Researcher: The target is a plasmid stabilization protein from Alphaproteobacteria: MKVVFLPSATPDVRWFARYYRSVFPQGRSSARKHMAKAVTLLSENPAAGRALPEGDQRELVILRTPFVLVYRIAASEIEILRLRDARADPTAQDNPDRGPEA

The starting design is a 90-residue minibinder: QDEEYYIEELKKKFKKEIKKNKKFKVDPKILNIFENLLYFQLIGIPDPDSLFSFVKKQFKGNKKLAEEFLRLFKKILSSSSGDFKEIFPF

Backbone model:
């Protein structure tokens, strides 16, 4: 089943990239590997993530990262709605937060 | 060395290429799609089907435009060398 990142997830994707570039560079290689494995796992097992209490959304933890894929199973594809930083956005500045919000 | 610098340099190369190609307008939406593909590469999403699905949805399901967009994306990445390859490791 195809995995598609929705536009709603692109700010999170940019944060993930910046986090492993600037905040925790030593974890970058491992995080990239586990991201790819998580996407492959969803493509092969759409129900691998745990169901969330409301809606049709599920989440799958990306191993050894603070990030989770929030997704839904659509008719012909898996739609990634968010790549959530489970510890809340560590780039919170003076603002309440989801980070810089693209 | 600076990720944002290399992203902007690749966007400049892409902008030059689409001016020649004429299939895509040089506008913020088109450049944003290209930039998001770069970020997908940075986080380890090189999977062609995932990239294709993202681009196709941006073009409202137009498969031929999505294929052409990805060909140009790969052309830009493959023609880059040195420090770009360390940041975009494929």
């Amino acid at each position: 089943m195809k995995v598609v990142f929705l536009p709603s997830a692109t700010p999170d994707v940019r944060w993930f990239a910046r986090y492993y570039r600037s905040v925790f560079p030593q974890g970058r290689s491992s995080a990239r590997k586990h991201m790819a494995k998580a996407v492959t796992l969803l493509s092969e097992n759409p129900a691998a993530g745990r169901a969330l209490p409301e809606g049709d959304q599920r989440e799958l933890v990306i191993l050894r990262t603070p990030f989770v894929l929030v997704y839904r199973i659509a008719a012909s594809e898996i739609e990634i709605l968010r790549l959530r930083d489970a510890r809340a956005d560590p780039t919170a500045q003076d603002n309440p937060d989801r980070g810089p919000e693209a | 060395q600076d990720e944002e610098y290399y992203i902007e340099e690749l966007k400049k190369k892409f902008k030059k290429e689409i001016k020649k190609n004429k299939k895509f307008k040089v506008d913020p939406k088109i450049l944003n799609i290209f930039e998001n593909l770069l970020y997908f590469q940075l986080i380890g999403i090189p999977d062609p089907d995932s990239l294709f699905s993202f681009v196709k949805k941006q073009f409202k399901g137009n498969k031929k435009l999505a294929e052409e967009f990805l060909r140009l994306f790969k052309k830009i990445l493959s023609s880059s060398s040195g420090d770009f390859k360390e940041i975009f490791p494929f």

How does it sit?

Modeller: All structures and outcomes here come from computation, not experiment. The binder's second helix lies along a helical face of the target. Its Phe40 and Ile43, with Ile45 in the next loop, cover a hydrophobic patch including target Phe5, Val13 and Met35. Binder Asn32, Glu35, Asn36 and Tyr39 surround target Arg14. The binder's first helix reaches target Arg21 and Arg28, and its third meets the target's N-terminal strand.

Researcher: Each round mutates the binder and compares it with the working design, the best so far. What do p.Asp2Tyr and p.Pro89Asp do?

Modeller: The modelled interaction is essentially unchanged, so neither is kept. Loop position 2 has no lasting contact either way. Near the other terminus, Asp89 rests against target Arg32 as proline does and adds a salt bridge, but binder Glu3 loses its bridge to target Arg28.

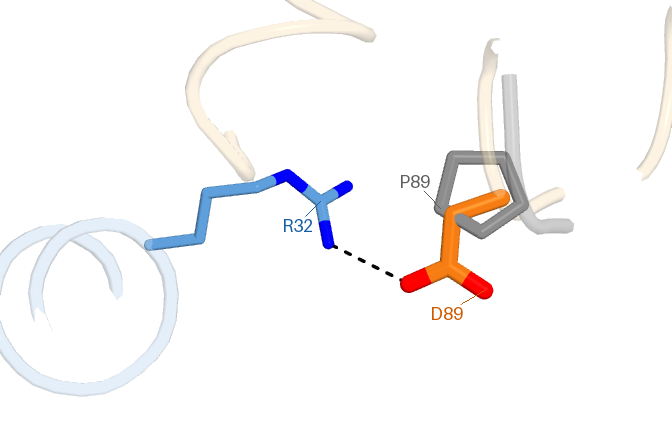
Position 89 with p.Pro89Asp beside target Arg32, with the old side chain gray, the new one orange and target residues blue. Only one of the repeated predictions is pictured each time, with dashes for its possible hydrogen bonds; the text goes by what most predictions agree on, which may be fewer bonds.

Researcher: What about p.Phe40Met with p.Ile45Met?

Modeller: The pair underperforms badly in silico, with no reliable placement on the target. Originally, Phe40 touches target Phe5 and Val13, and Ile45 touches target Phe5, Met35 and Val39. Methionine is hydrophobic but flexible, so shape may matter at one or both sites.

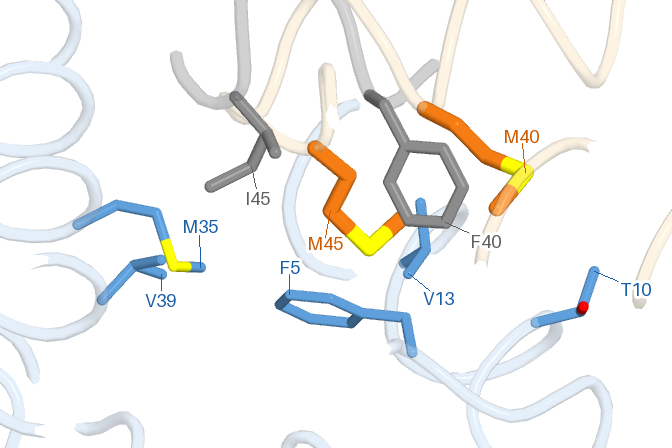
The mutations p.Phe40Met and p.Ile45Met with target Phe5, Val13, Met35 and Val39.

Researcher: And p.Glu35Ala with p.Ile43Arg?

Modeller: The modelled interaction gets far weaker, and the binding position becomes uncertain. Alanine cannot keep Glu35's salt bridge to target Arg14. Arginine brings charge to where Ile43 nestles among target Val13, Phe16, Ala17 and Met35. Either could be responsible.

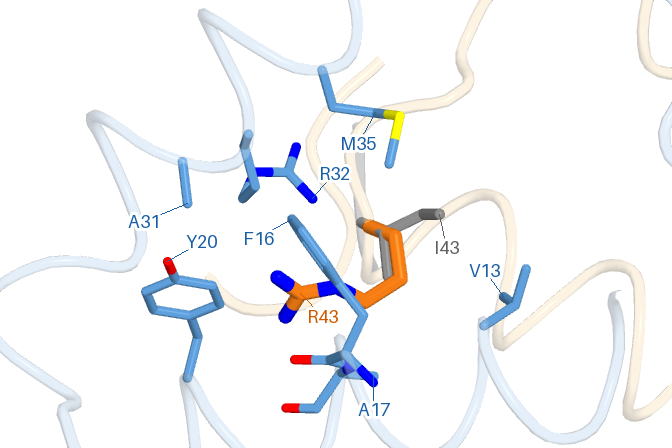
The mutation p.Ile43Arg, overlaid on the earlier design's pose, with target Val13, Phe16, Ala17 and Met35.

Researcher: How do p.Tyr39Val and p.Leu42Tyr fare in the second helix?

Modeller: They underperform heavily in silico, leaving no trustworthy pose. Tyr39 lies against target Arg14 and Ala17, which valine may be too short to cover. Leu42 hydrogen-bonds through its backbone to target Arg32, and a bulky ring might disturb that fit.

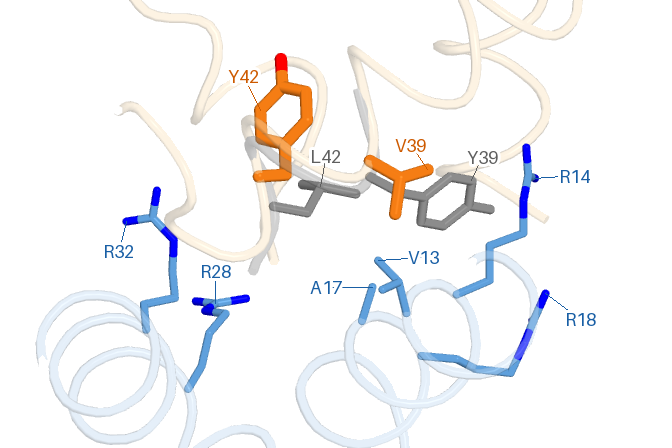
The mutations p.Tyr39Val and p.Leu42Tyr with target Arg14, Ala17 and Arg32.

Researcher: What happens with p.Glu3Asp and p.Ile45Val?

Modeller: The modelled interaction holds about level, and neither is adopted. Asp3 preserves glutamate's contact with target Arg21 and salt bridge to Arg28. Val45 loses target Val39 but keeps Phe5 and Met35, so a smaller branched side chain seems tolerable.

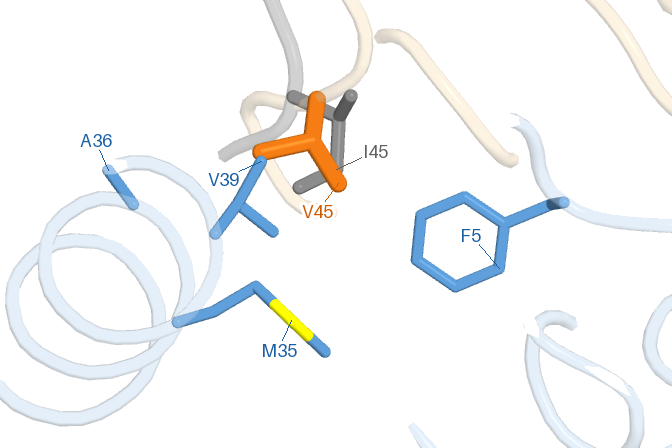
The mutation p.Ile45Val with target Phe5, Met35 and Val39.

Researcher: And p.Ile43Val alone?

Modeller: It performs about the same in silico, so isoleucine stays. Valine no longer reaches target Met35 but still meets Val13, Phe16 and Ala17, which apparently suffices.

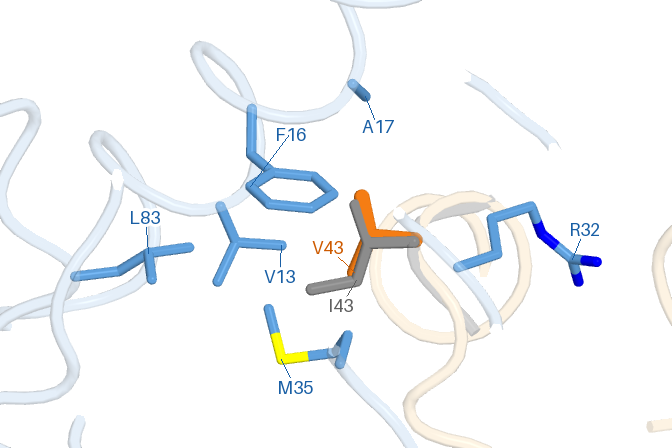
The mutation p.Ile43Val with target Val13, Phe16, Ala17 and Met35.

Researcher: What comes of p.Phe40Leu with p.Pro89Ser?

Modeller: A much weaker modelled interaction. Leu40 still touches target Phe5 and Val13, while Ser89 replaces proline's packing against target Arg32 with a hydrogen bond. Those contacts don't explain the drop. The missing ring at 40 is a suspect, but it isn't tested alone.

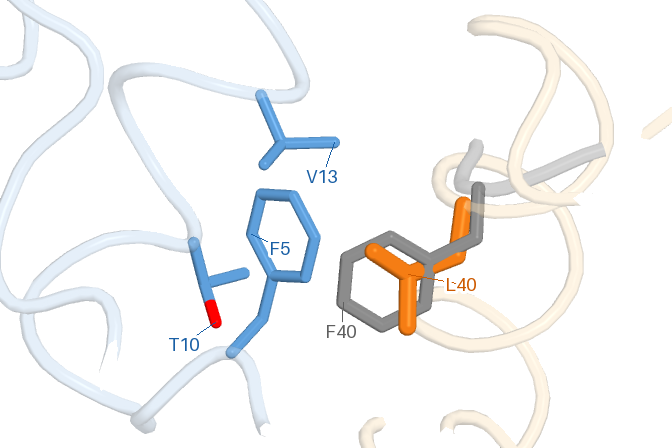
The mutation p.Phe40Leu with target Phe5, Thr10 and Val13.

Researcher: How about p.Glu3Lys with p.Glu35Lys?

Modeller: This variant underperforms by a wide margin in silico and has no dependable pose. The glutamates pair with target Arg28 and Arg14 respectively, so lysines probably turn attraction into repulsion.

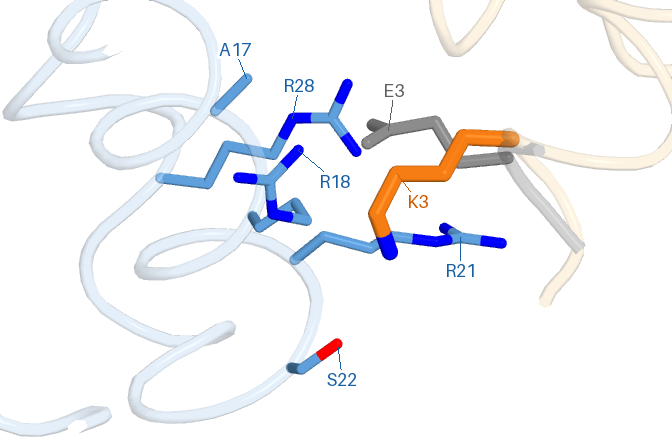
The mutation p.Glu3Lys, overlaid on the earlier design's pose, with target Arg18, Arg21 and Arg28.

Researcher: And p.Asp2Leu with p.Phe40His?

Modeller: The modelled interaction weakens sharply, with no clear docking position. Asp2 has no stable contact to lose, which casts suspicion on position 40. Histidine is aromatic, but smaller and more polar than phenylalanine, and probably suits target Phe5 and Val13 poorly.

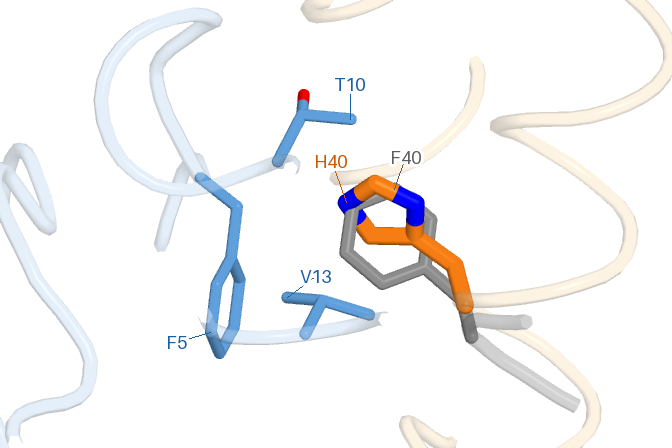
The mutation p.Phe40His with target Phe5, Thr10 and Val13.

Researcher: What does p.Ile45Glu do?

Modeller: It underperforms severely in silico, and the binder cannot be placed reliably. Isoleucine sits against target Phe5, Met35 and Val39, where a carboxylate would likely lose water without gaining a partner. Even this arginine-rich target seems to favor acids only in particular places.

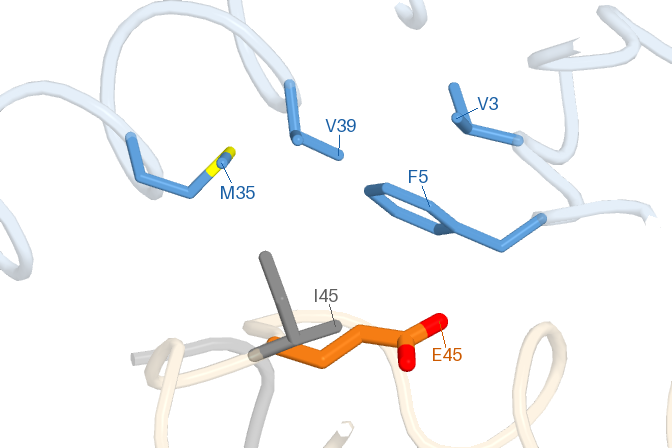
The mutation p.Ile45Glu with target Phe5, Met35 and Val39.

Researcher: What about p.Asn32Glu with p.Glu35Asp?

Modeller: The modelled interaction gets plainly weaker. Asn32's hydrogen bond to target Arg14 gives way to a glancing contact from glutamate. The shorter Asp35 retains the salt bridge to that arginine but no longer packs against it. Fit appears to count for more here than extra negative charge.

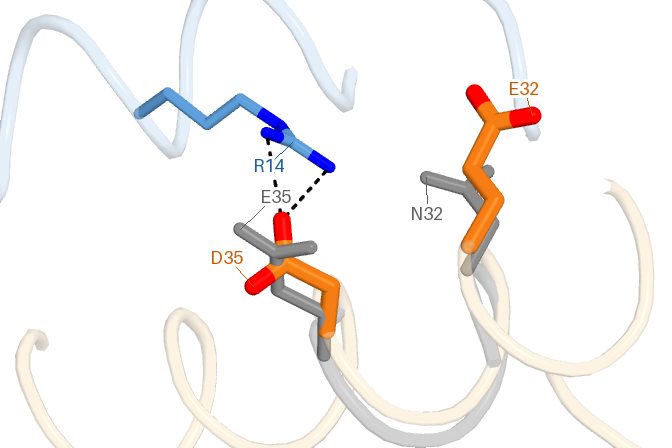
The mutations p.Asn32Glu and p.Glu35Asp around target Arg14.

Researcher: And p.Glu3Asp with p.Pro46Ser?

Modeller: This pair outperforms the working design in silico, and both mutations carry forward. Asp3 now forms a salt bridge with target Arg21 as well as Arg28. Loop position 46 has no persistent contact before or after, though serine may loosen the backbone. Since p.Glu3Asp brings no gain alongside p.Ile45Val, neither mutation can take sole credit.

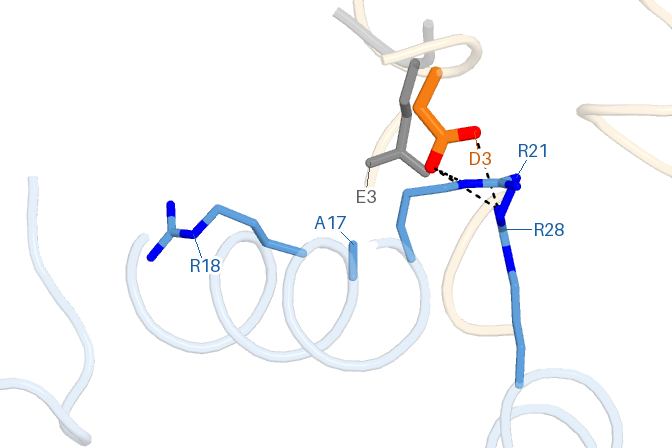
The mutation p.Glu3Asp with target Arg18, Arg21 and Arg28.

Researcher: From there, what do p.Asp3Arg and p.Leu42Lys do?

Modeller: They make the modelled interaction much weaker, and no convincing pose emerges. Arginine removes the acid that pairs with target Arg21 and Arg28, while lysine adds positive charge where Leu42's backbone meets target Arg32. Repulsion is plausible at both sites.

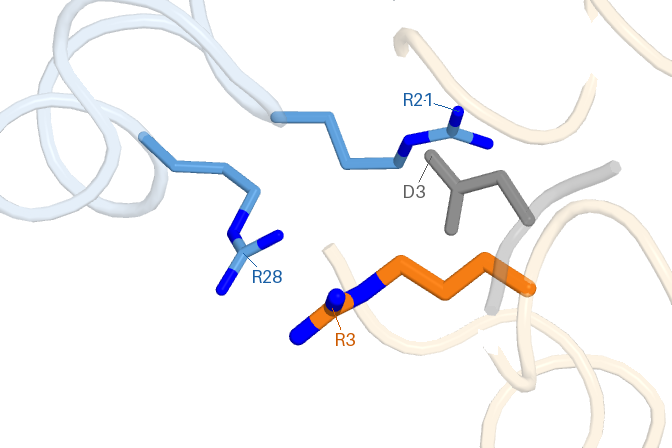
The mutation p.Asp3Arg with target Arg21 and Arg28.

Researcher: How does p.Gly44Tyr fare?

Modeller: It underperforms drastically in silico, leaving the pose unresolved. Gly44, in the loop after the second helix, only brushes target Arg32 and Ala36. There may be no room for a ring, or the turn may need backbone angles that favor glycine.

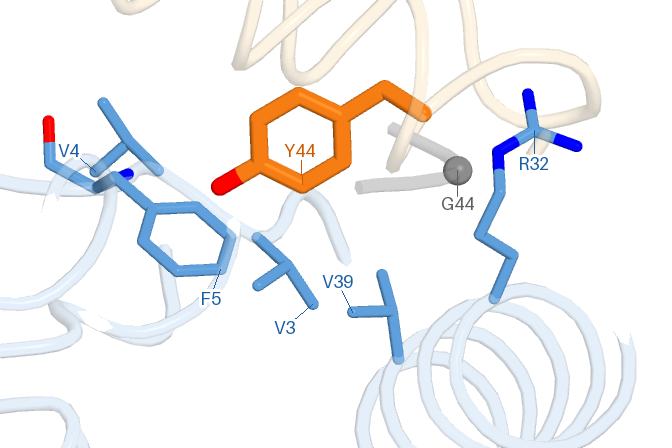
The mutation p.Gly44Tyr, overlaid on the earlier design's pose, with target Phe5, Arg32 and Val39.

Researcher: And p.Leu42Lys with p.Ile43Met?

Modeller: The modelled interaction is far weaker. Lys42 keeps the backbone hydrogen bond to target Arg32 and touches Ala17, but its charge sits near target Arg28. Met43 retains target Phe16 and Ala17 while trading Val13 for Tyr20 and Arg32. Binder Phe40 and Ile45 gain contacts with target Thr10 and Val13 respectively, yet repulsion or altered packing apparently outweighs them.

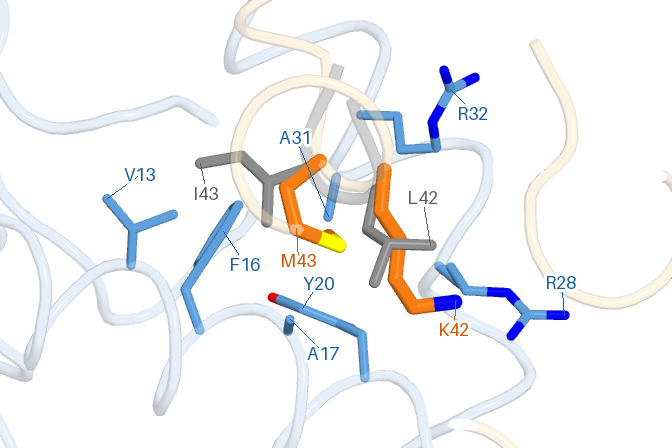
The mutations p.Leu42Lys and p.Ile43Met with target Val13, Phe16, Tyr20, Arg28 and Arg32.

Researcher: What about p.Lys57Tyr in the third helix?

Modeller: It outperforms in silico and joins the working design. Tyrosine gives up lysine's salt bridges to target Glu77 and Glu79, keeps target Val4 and Leu6, and extends to Pro7. Binder Asp49 gains a salt bridge to target Lys2, and binder Phe54 reaches target Phe5. Meanwhile, binder Asp3 loses its bridge to target Arg28, and binder Ser50 its hydrogen bond to target Val3's backbone. Covering nonpolar surface seems worth more than those polar links.

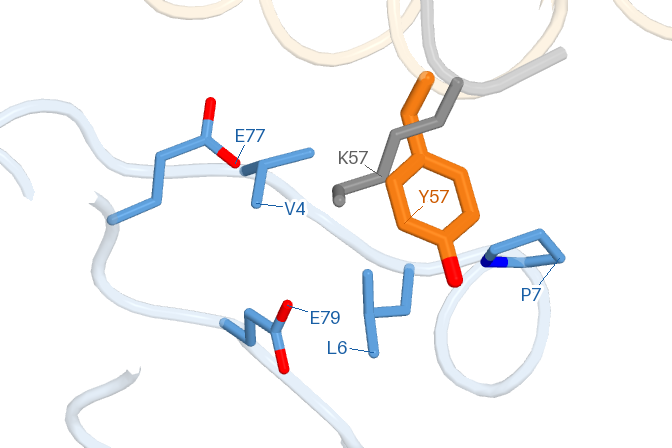
The mutation p.Lys57Tyr with target Val4, Leu6, Pro7, Glu77 and Glu79.

Researcher: And p.Ser53Ala in that same helix?

Modeller: The modelled interaction hardly shifts, so serine remains. Both side chains rest against target Val4, suggesting that the hydroxyl adds little.

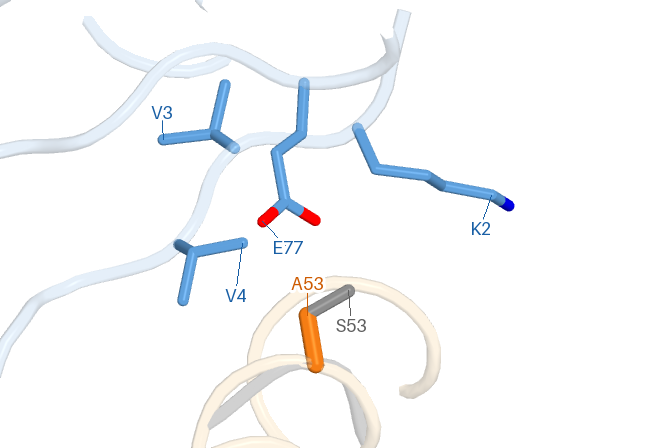
The mutation p.Ser53Ala with target Lys2, Val3, Val4 and Glu77.

Researcher: Which design comes out best overall?

Modeller: The one carrying p.Glu3Asp, p.Pro46Ser and p.Lys57Tyr, which outperforms the starting design in silico and has a confidently predicted interface: QDDEYYIEELKKKFKKEIKKNKKFKVDPKILNIFENLLYFQLIGISDPDSLFSFVKYQFKGNKKLAEEFLRLFKKILSSSSGDFKEIFPF

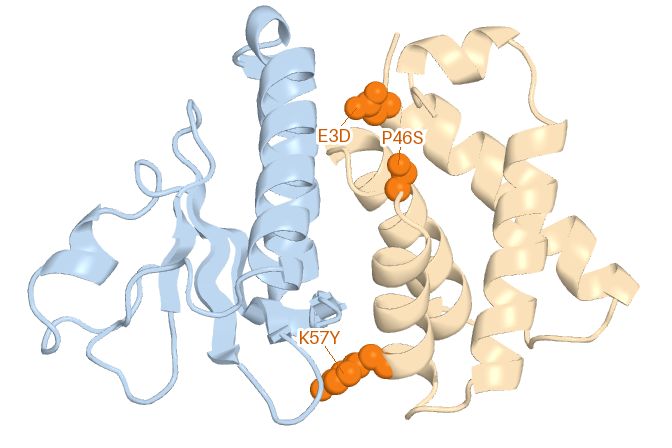
The whole final complex, with the target pale blue, the binder pale orange and side chains that differ from the start as orange spheres.

Researcher: So what does this target want from a binder?

Modeller: The predictions favor a hydrophobic center against target Phe5, Val13, Phe16 and Met35: phenylalanine at binder position 40, and isoleucine or valine at 43 and 45, with glycine at 44 between them. Around target Arg14, they favor retaining binder Asn32, Glu35, Asn36 and Tyr39. They also favor an acid at binder position 3 near target Arg21, leucine at 42, a small residue at 53, and tyrosine at 57 over target Val4, Leu6 and Pro7.

They argue against charge in the hydrophobic center, bulk at 44, and positive side chains facing the target's arginines. The preferences at 3, 32, 35, 39, 40 and 42 rest on paired mutations and are less certain, and Asn36's rests on its contacts alone.